The starting design was a 64-residue minibinder directed at a minor capsid protein from Lactobacillaceae.

Target sequence: MAVKVTYGGRFPDDLISKARIERANYDLANQVMSDMDQFVPYKNGPLSQSAHIAANGKTIIYTPPYAKAQFYGFINGHRIRNYTRTEHPKATRRWDLRAKSLYLSSWQKLTADLILRGGPHGS

Starting binder sequence: MVIIDPNFFGGFILKPDDSDISPEEFLESLEKFLESINLSPEEKKKIKDKFGTLGITVEFDEDQ

The binder held on through two strands, a long loop and two helices. Its first strand paired with the target's backbone at Ile60 and Tyr62, and its second ran along the target's Lys4 and Thr6. The loop laid three phenylalanines against target helices. The first binder helix covered a largely hydrophobic surface that included target Val3, Val5, Phe11 and Ile16, while the second formed salt bridges with target Lys109 and Asp113.

All structures and binding outcomes described here were predicted by computer, not measured. Each variant was compared with the template, meaning the best design so far, and mutations always refer to the binder.

## Variant 1: position 2

The Val2 to Pro mutation was predicted to be inconsequential. Valine, in the first strand, had rested against target Tyr62, Ala67, Lys68 and Phe71 and made a backbone hydrogen bond with Tyr62. Proline kept all of this, suggesting that either compact, nonpolar side chain suited the site. The starting design remained the template.

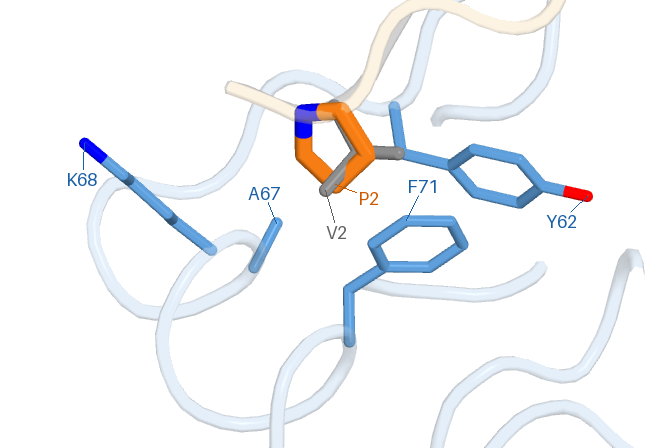
Val2 to Pro beside target Tyr62, Ala67, Lys68 and Phe71, with the old side chain gray, the new one orange and target residues blue. These views use one predicted model apiece and draw its polar contacts as dashes; the discussion ignores those that don't recur across predictions.

## Variant 2: position 14

On changing Leu14 to Phe, affinity was expected to stay put. This loop residue exchanged contact with target Ile21 for contact with Lys58, whose long side chain can support an aromatic ring. Neighboring binder Ile13 gained a backbone hydrogen bond to target Asn25, while binder Ile4 lost target Met36. Gains and losses apparently balanced.

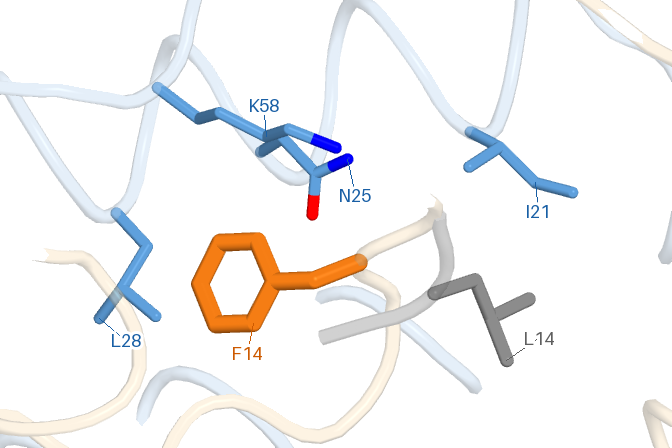
Leu14 to Phe, with target Ile21, Asn25, Leu28 and Lys58.

## Variant 3: position 59

In the model, Glu59 to Asp left the binder no more or less sticky toward the target. Both residues joined the second strand to target Lys4 through a backbone hydrogen bond. Such a bond does not involve the side chain, which probably explains why a shorter acid served equally well.

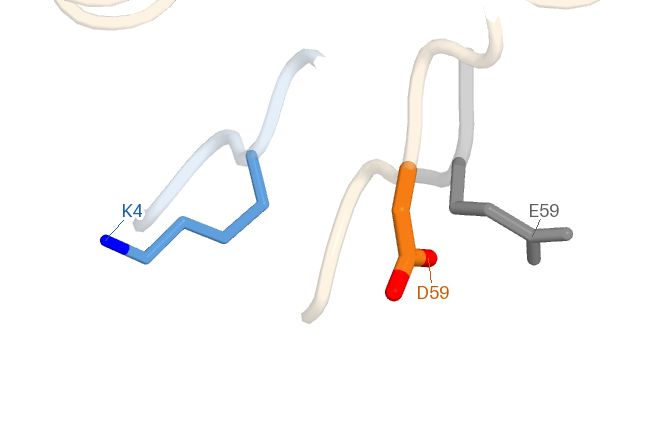
Glu59 to Asp, with target Lys4.

## Variant 4: position 57

The Thr57 to Asn variant was predicted to bind about as strongly as the template. Here too the second strand engaged through its backbone, and the hydrogen bond with target Thr6 survived. Threonine generally favors strands more than asparagine does, but that preference made no evident difference.

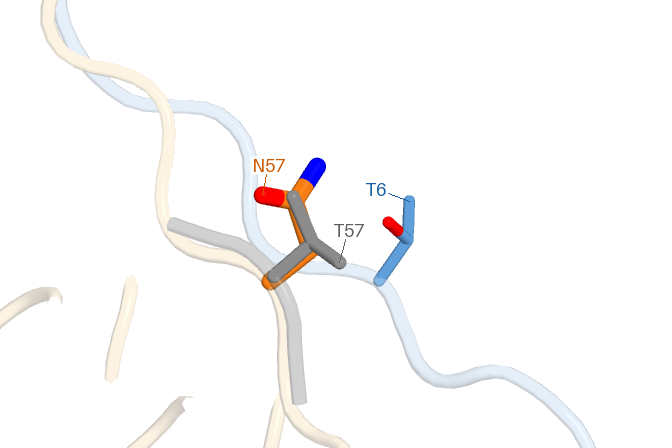
Thr57 to Asn, with target Thr6.

## Variant 5: position 34

The computed effect of Leu34 to Trp on binding was neutral. Leucine, in the first helix, had touched target Val3, and the larger indole reached Val5 as well. However, binder Leu30 lost its own contact with target Val5, among other shifts. The added bulk may simply have taken over a neighbor's packing.

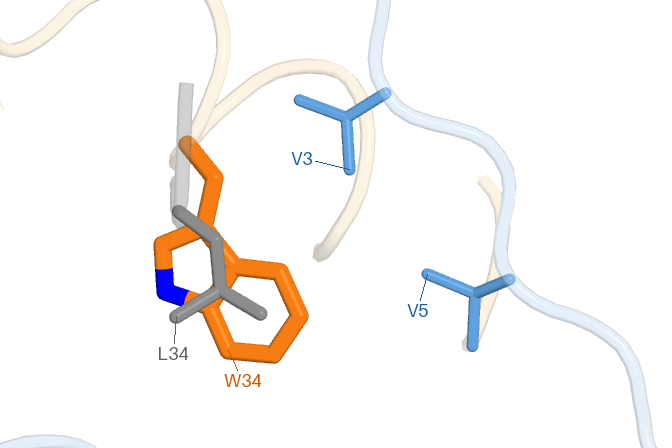
Leu34 to Trp, with target Val3 and Val5.

## Variant 6: position 15

With Lys15 to His in place, predicted binding was about the same as for the template. This loop lysine had no consistent partner on the target, and histidine only grazed target Lys58. A position so loosely engaged probably had little to gain or lose.

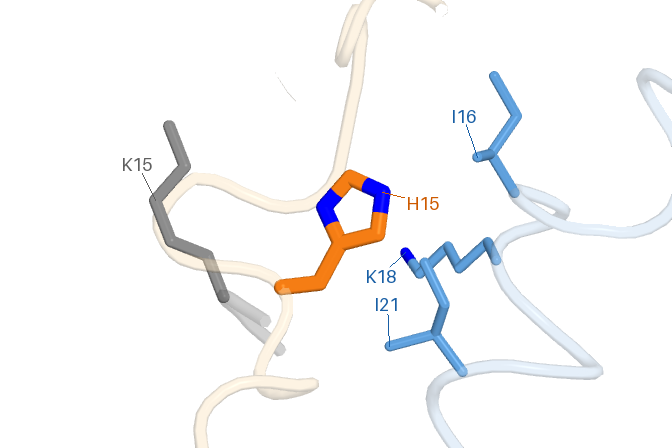
Lys15 to His, with target Ile16, Lys18 and Ile21.

## Variant 7: position 4

For Ile4 to Trp, the computed verdict was no real change. Isoleucine had nestled against target Met36, Phe71 and Asp96 and paired its backbone with Ile60. Tryptophan instead lay against target Leu28, Ala29, Lys58, Thr59 and Ile60. Binder Met1 also took over from Val2 in bonding to target Tyr62, so the strand seems to have slid to accommodate the ring. The template was still the starting design.

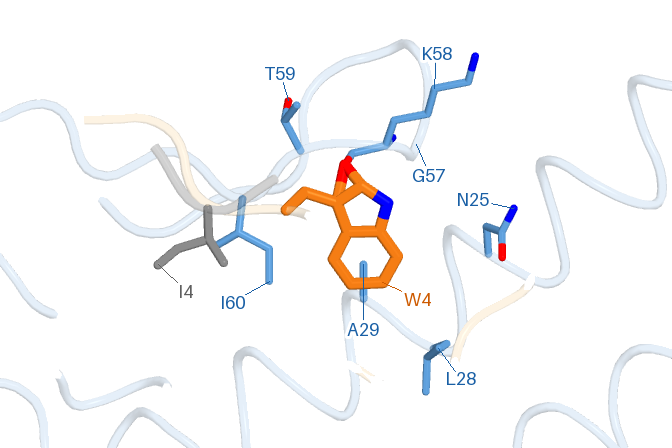
Ile4 to Trp, with target residues including Leu28, Ala29, Lys58, Thr59 and Ile60.

## Variant 8: position 27

On changing Leu27 to Ile, affinity was expected to increase. Both isomers sat in the first helix against target Val5, Tyr7 and Phe11, so the contacts alone did not explain the gain. Isoleucine branches closer to the backbone and may have fitted this hydrophobic patch more snugly. This variant became the template.

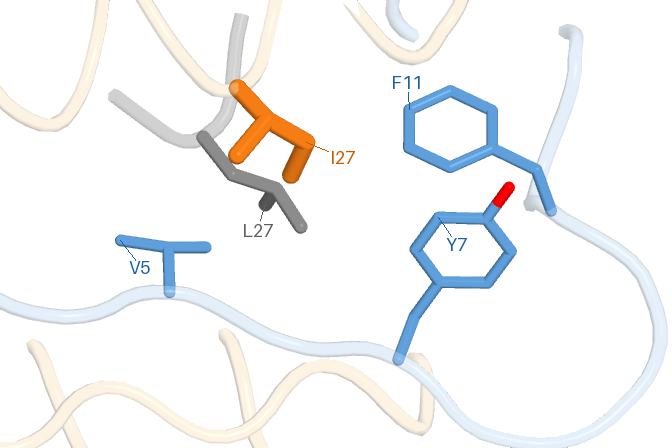
Leu27 to Ile, with target Val5, Tyr7 and Phe11.

## Variant 9: positions 21, 55 and 57

Together, Ile21 to Trp, Gly55 to Leu and Thr57 to Glu made the modelled binder far less sticky, and it could not be placed reliably on the target. In the template, Ile21 had touched target Ile16, while Gly55 and Thr57 made backbone hydrogen bonds with target Gly8 and Thr6. Replacing a flexible glycine just before the second strand may have strained that pairing, but no single mutation could be blamed. None was kept.

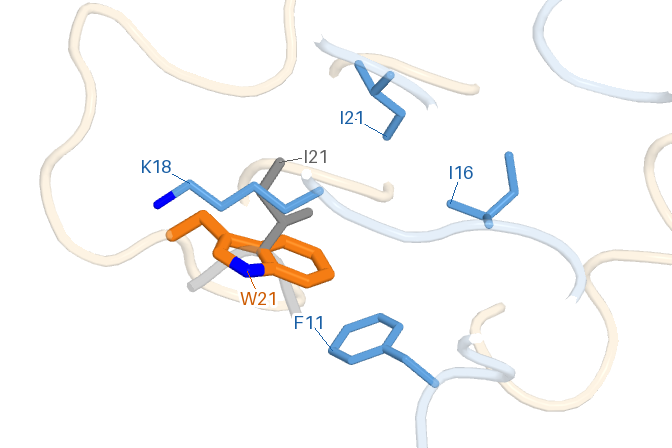
Ile21 to Trp, with target Phe11, Ile16, Lys18 and Ile21.

## Variant 10: position 9

The Phe9 to Arg variant was predicted to bind more weakly than the template. In the template, this loop phenylalanine occupied a hydrophobic pocket formed by target Leu28, Ala29, Val32, Ile60 and Trp107. Arginine left the pocket and merely brushed target Gln108, and binder Phe8 lost its packing against target Asp96 and Leu97. The cost of burying a charge among nonpolar groups was a likely cause, and Phe9 stayed.

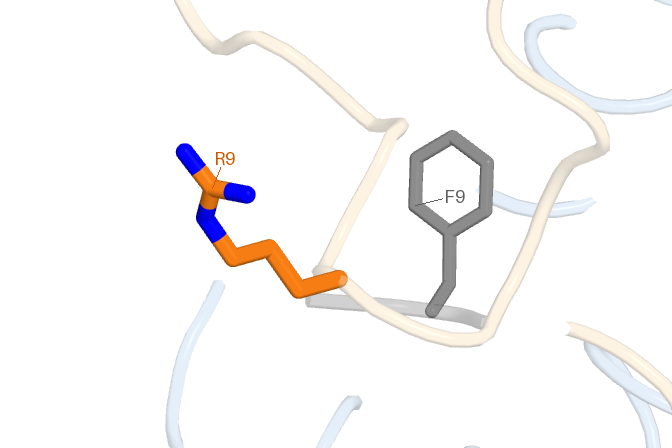
Phe9 to Arg, with the old binder laid onto the new pose and no target residue near enough to be drawn.

## Variant 11: position 1

The predicted effect of Met1 to Pro was neutral. Methionine had leaned on target Ile61 and Thr63, whereas proline made only glancing contact with these and a few nearby residues. Two hydrogen bonds elsewhere also disappeared without an evident penalty. The terminal side chain seemed to contribute little, and the template was unchanged.

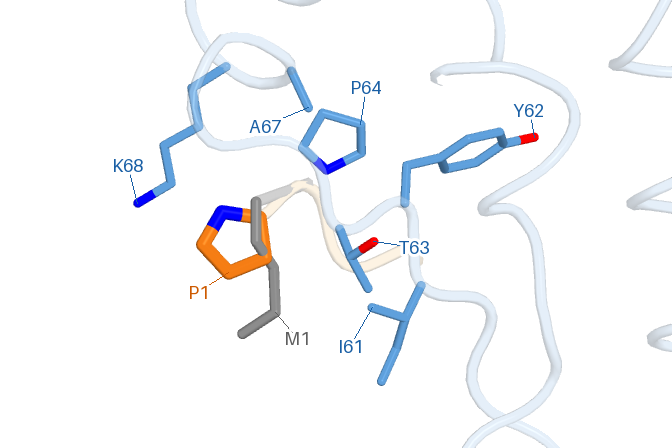
Met1 to Pro, with target Ile61, Tyr62, Thr63, Pro64, Ala67 and Lys68.

## Variant 12: positions 9, 17 and 59

With Phe9 to Leu, Asp17 to Pro and Glu59 to Gln in place, predicted binding was weaker than for the template. Leu9 touched target Lys100 and Trp107 but lost the rest of the pocket. In the loop, Pro17 traded a backbone hydrogen bond to target Lys18 for packing against Lys18 and Ile21, while Gln59 kept the pairing with target Lys4. Poorer filling of the pocket was a plausible cause, though it was not isolated. All three were dropped.

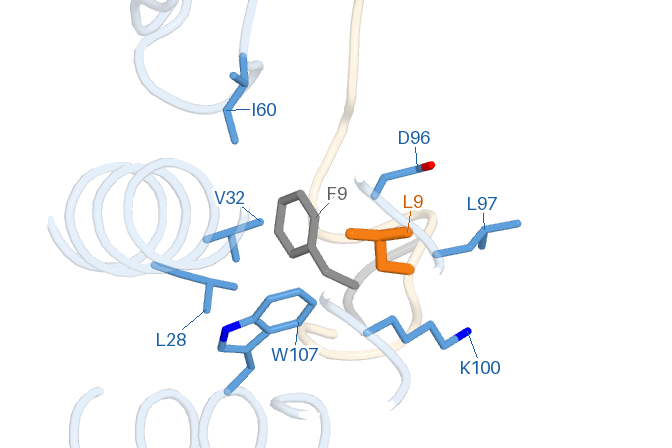
Phe9 to Leu, with target residues including Leu28, Val32, Ile60, Lys100 and Trp107.

## Variant 13: position 26

The Phe26 to Met mutation was computed to be detrimental. From the first helix, the ring had spanned target Phe11, Leu15, Ile16 and Ile115. Methionine reached target Ile21 but gave up Leu15 and Ile115, and binder Ile21 and Pro23 each lost a contact. A slender, flexible chain probably filled this broad site less well than a ring, and the template kept Phe26.

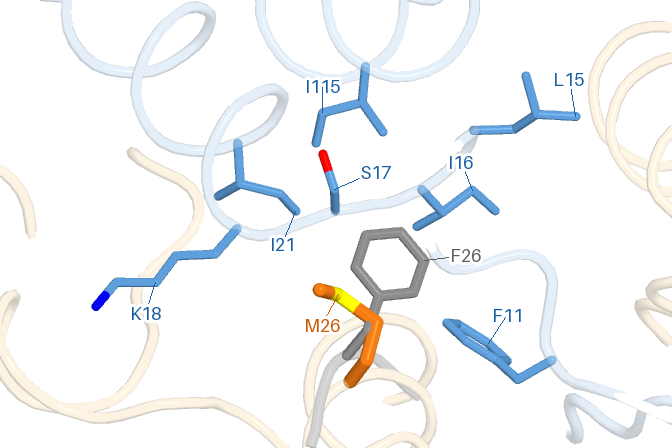
Phe26 to Met, with target residues including Phe11, Leu15, Ile16, Ile21 and Ile115.

## Variant 14: positions 27, 31 and 56

On combining Ile27 to Val, Glu31 to Asp and Ile56 to Thr, affinity was expected to fall sharply, and no dependable bound structure emerged. Ile27 had covered target Val5, Tyr7 and Phe11, Glu31 had hydrogen bonded to the backbone of target Val5, and Ile56 had touched target Pro12. Each mutation shortened a side chain, so several neighboring contacts may have failed together. Their separate effects were unknown, and the variant was discarded.

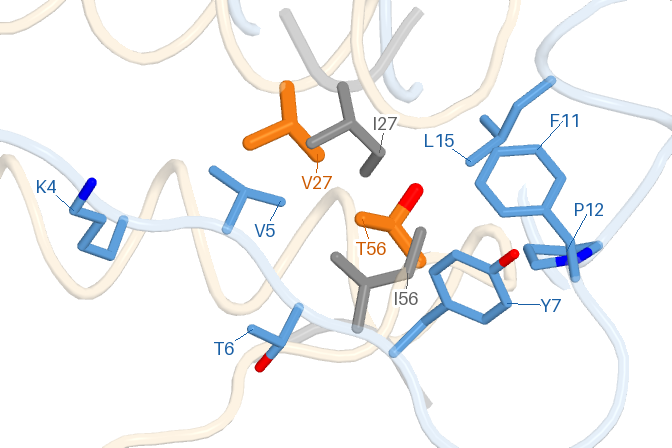
Ile56 to Thr and Ile27 to Val, laid onto the earlier design's pose, with target residues including Val5, Tyr7, Phe11 and Pro12.

## Variant 15: position 33

In the model, Phe33 to Leu made the binder stickier toward the target. In the template's first helix, phenylalanine had met target Thr111, Ala112 and Ile115. Leucine kept the first two and touched Gln108 in place of Ile115. Binder Phe12 gained packing against target Ile21 and a backbone hydrogen bond to Asn25, although binder Gly55 lost its bond to target Gly8. The smaller side chain may have let the helix and loop settle better. Leu33 joined Ile27 in the template.

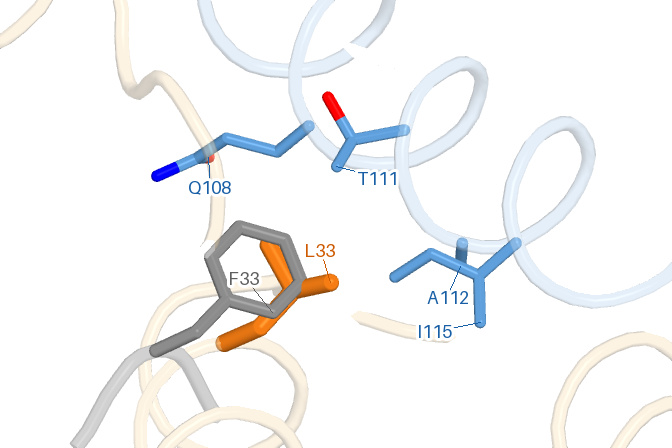
Phe33 to Leu, with target Gln108, Thr111, Ala112 and Ile115.

## Variant 16: position 35

The Glu35 to Leu variant was predicted to bind about as strongly as the new template. Glutamate, late in the first helix, had touched target Ala2 and Val3 and hydrogen bonded to the Val3 backbone. Leucine lost that bond but extended the packing to target Met1, perhaps an even exchange. It was not carried forward.

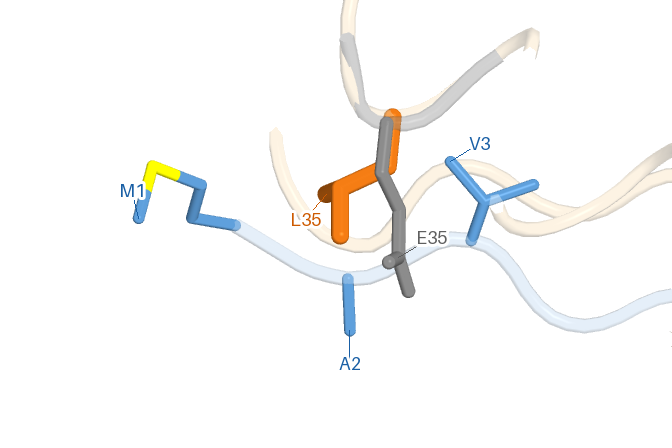
Glu35 to Leu, with target Met1, Ala2 and Val3.

## Variant 17: positions 1, 57 and 61

The combined effect of Met1 to Pro, Thr57 to Asn and Asp61 to Glu on predicted binding was neutral. Pro1 again only skimmed the target, and Asn57 kept its pairing with target Thr6. Near the binder's tail, Glu61 retained the backbone pairing with target Ala2 but lost aspartate's additional hydrogen bond and its packing against target Met1 and Ala2. Those extra contacts appeared dispensable, and the template stood.

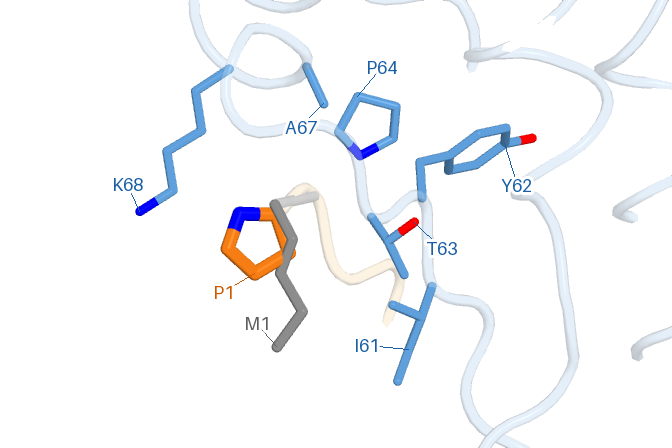
Met1 to Pro, with target Ile61, Tyr62, Thr63, Pro64, Ala67 and Lys68.

## Variant 18: positions 21, 26 and 61

With Ile21 to Pro, Phe26 to Tyr and Asp61 to Glu in place, predicted binding was stronger than for the template. Pro21 kept the contacts with target Ile16 and Ile21. Tyr26 held target Phe11, Leu15 and Ile16 but not Ile115, and Glu61 kept only the backbone bond with target Ala2. These contacts did not account for the gain. Proline might have stiffened the loop ahead of the first helix, but no one mutation could be credited. All three entered the template.

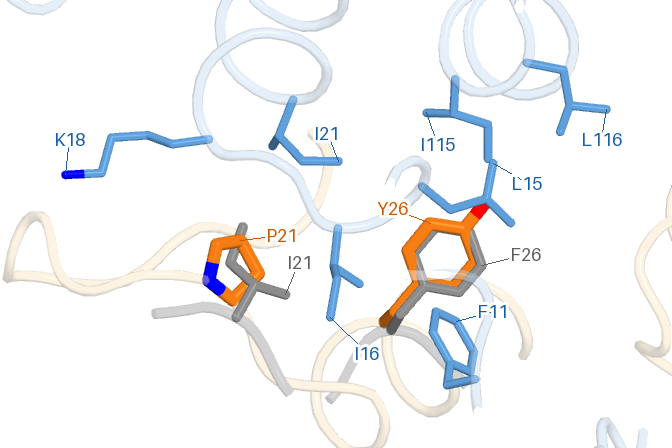
Phe26 to Tyr and Ile21 to Pro, with target residues including Phe11, Leu15, Ile16, Ile21 and Ile115.

## Variant 19: positions 9, 12 and 56

The combination of Phe9 to Leu, Phe12 to Ile and Ile56 to Gln was predicted to be highly detrimental, leaving the binder's placement uncertain. Phe9 had filled its hydrophobic pocket, Phe12 had bridged target Ile21 and Ile115, and Ile56 had covered target Phe11 and Pro12. Removing two rings and making a third site polar probably sacrificed too much nonpolar packing, although the contributions could not be separated. The template was retained.

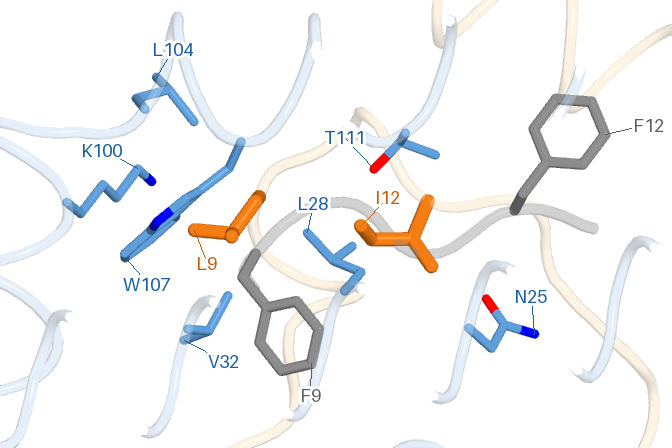
Phe9 to Leu and Phe12 to Ile, with target residues including Asn25, Leu28, Val32, Trp107 and Thr111.

## The final design and what the target favors

The best design overall was variant 18, which carried Ile21 to Pro, Phe26 to Tyr, Leu27 to Ile, Phe33 to Leu and Asp61 to Glu. Its predicted binding was far better than that of the starting design.

Final binder sequence: MVIIDPNFFGGFILKPDDSDPSPEEYIESLEKLLESINLSPEEKKKIKDKFGTLGITVEFEEDQ

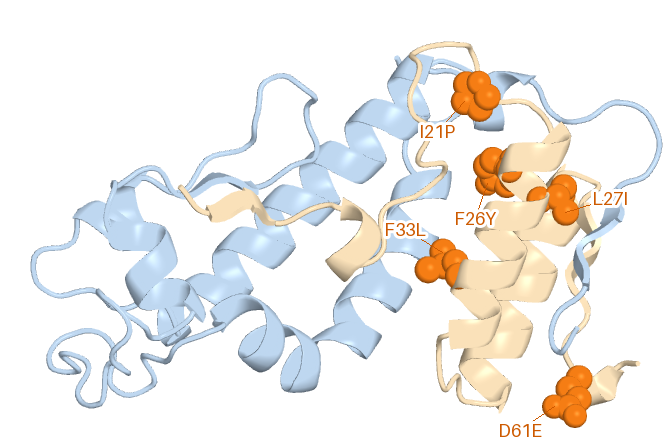
The final complex, with the target pale blue, the binder pale orange and side chains that differ from the start as orange spheres.

The predictions favored a binder that paired its backbone with two target strands and covered the target's hydrophobic patches with well-fitted side chains. Binder position 9 did best with phenylalanine, in the pocket around target Leu28, Val32, Ile60 and Trp107. Position 26 favored an aromatic ring against target Phe11, Leu15 and Ile16. Isoleucine was preferred to leucine at position 27, facing target Val5, Tyr7 and Phe11, and leucine to phenylalanine at position 33, facing target Thr111 and Ala112. Binder Pro21, Tyr26 and Glu61 were shown to be favorable only as a set.

Binder positions 57 and 59, which engaged through the backbone, tolerated conservative changes, and the single mutations at positions 1, 2, 4, 14, 15, 34 and 35 offered no predicted advantage, even when they added bulk. The predictions argued against arginine in the position 9 pocket and methionine in place of the ring at position 26. Less certainly, because the evidence came from combined mutations, they also favored keeping binder Phe12, Glu31, Gly55 and a nonpolar Ile56, and avoiding smaller side chains at positions 9 and 27.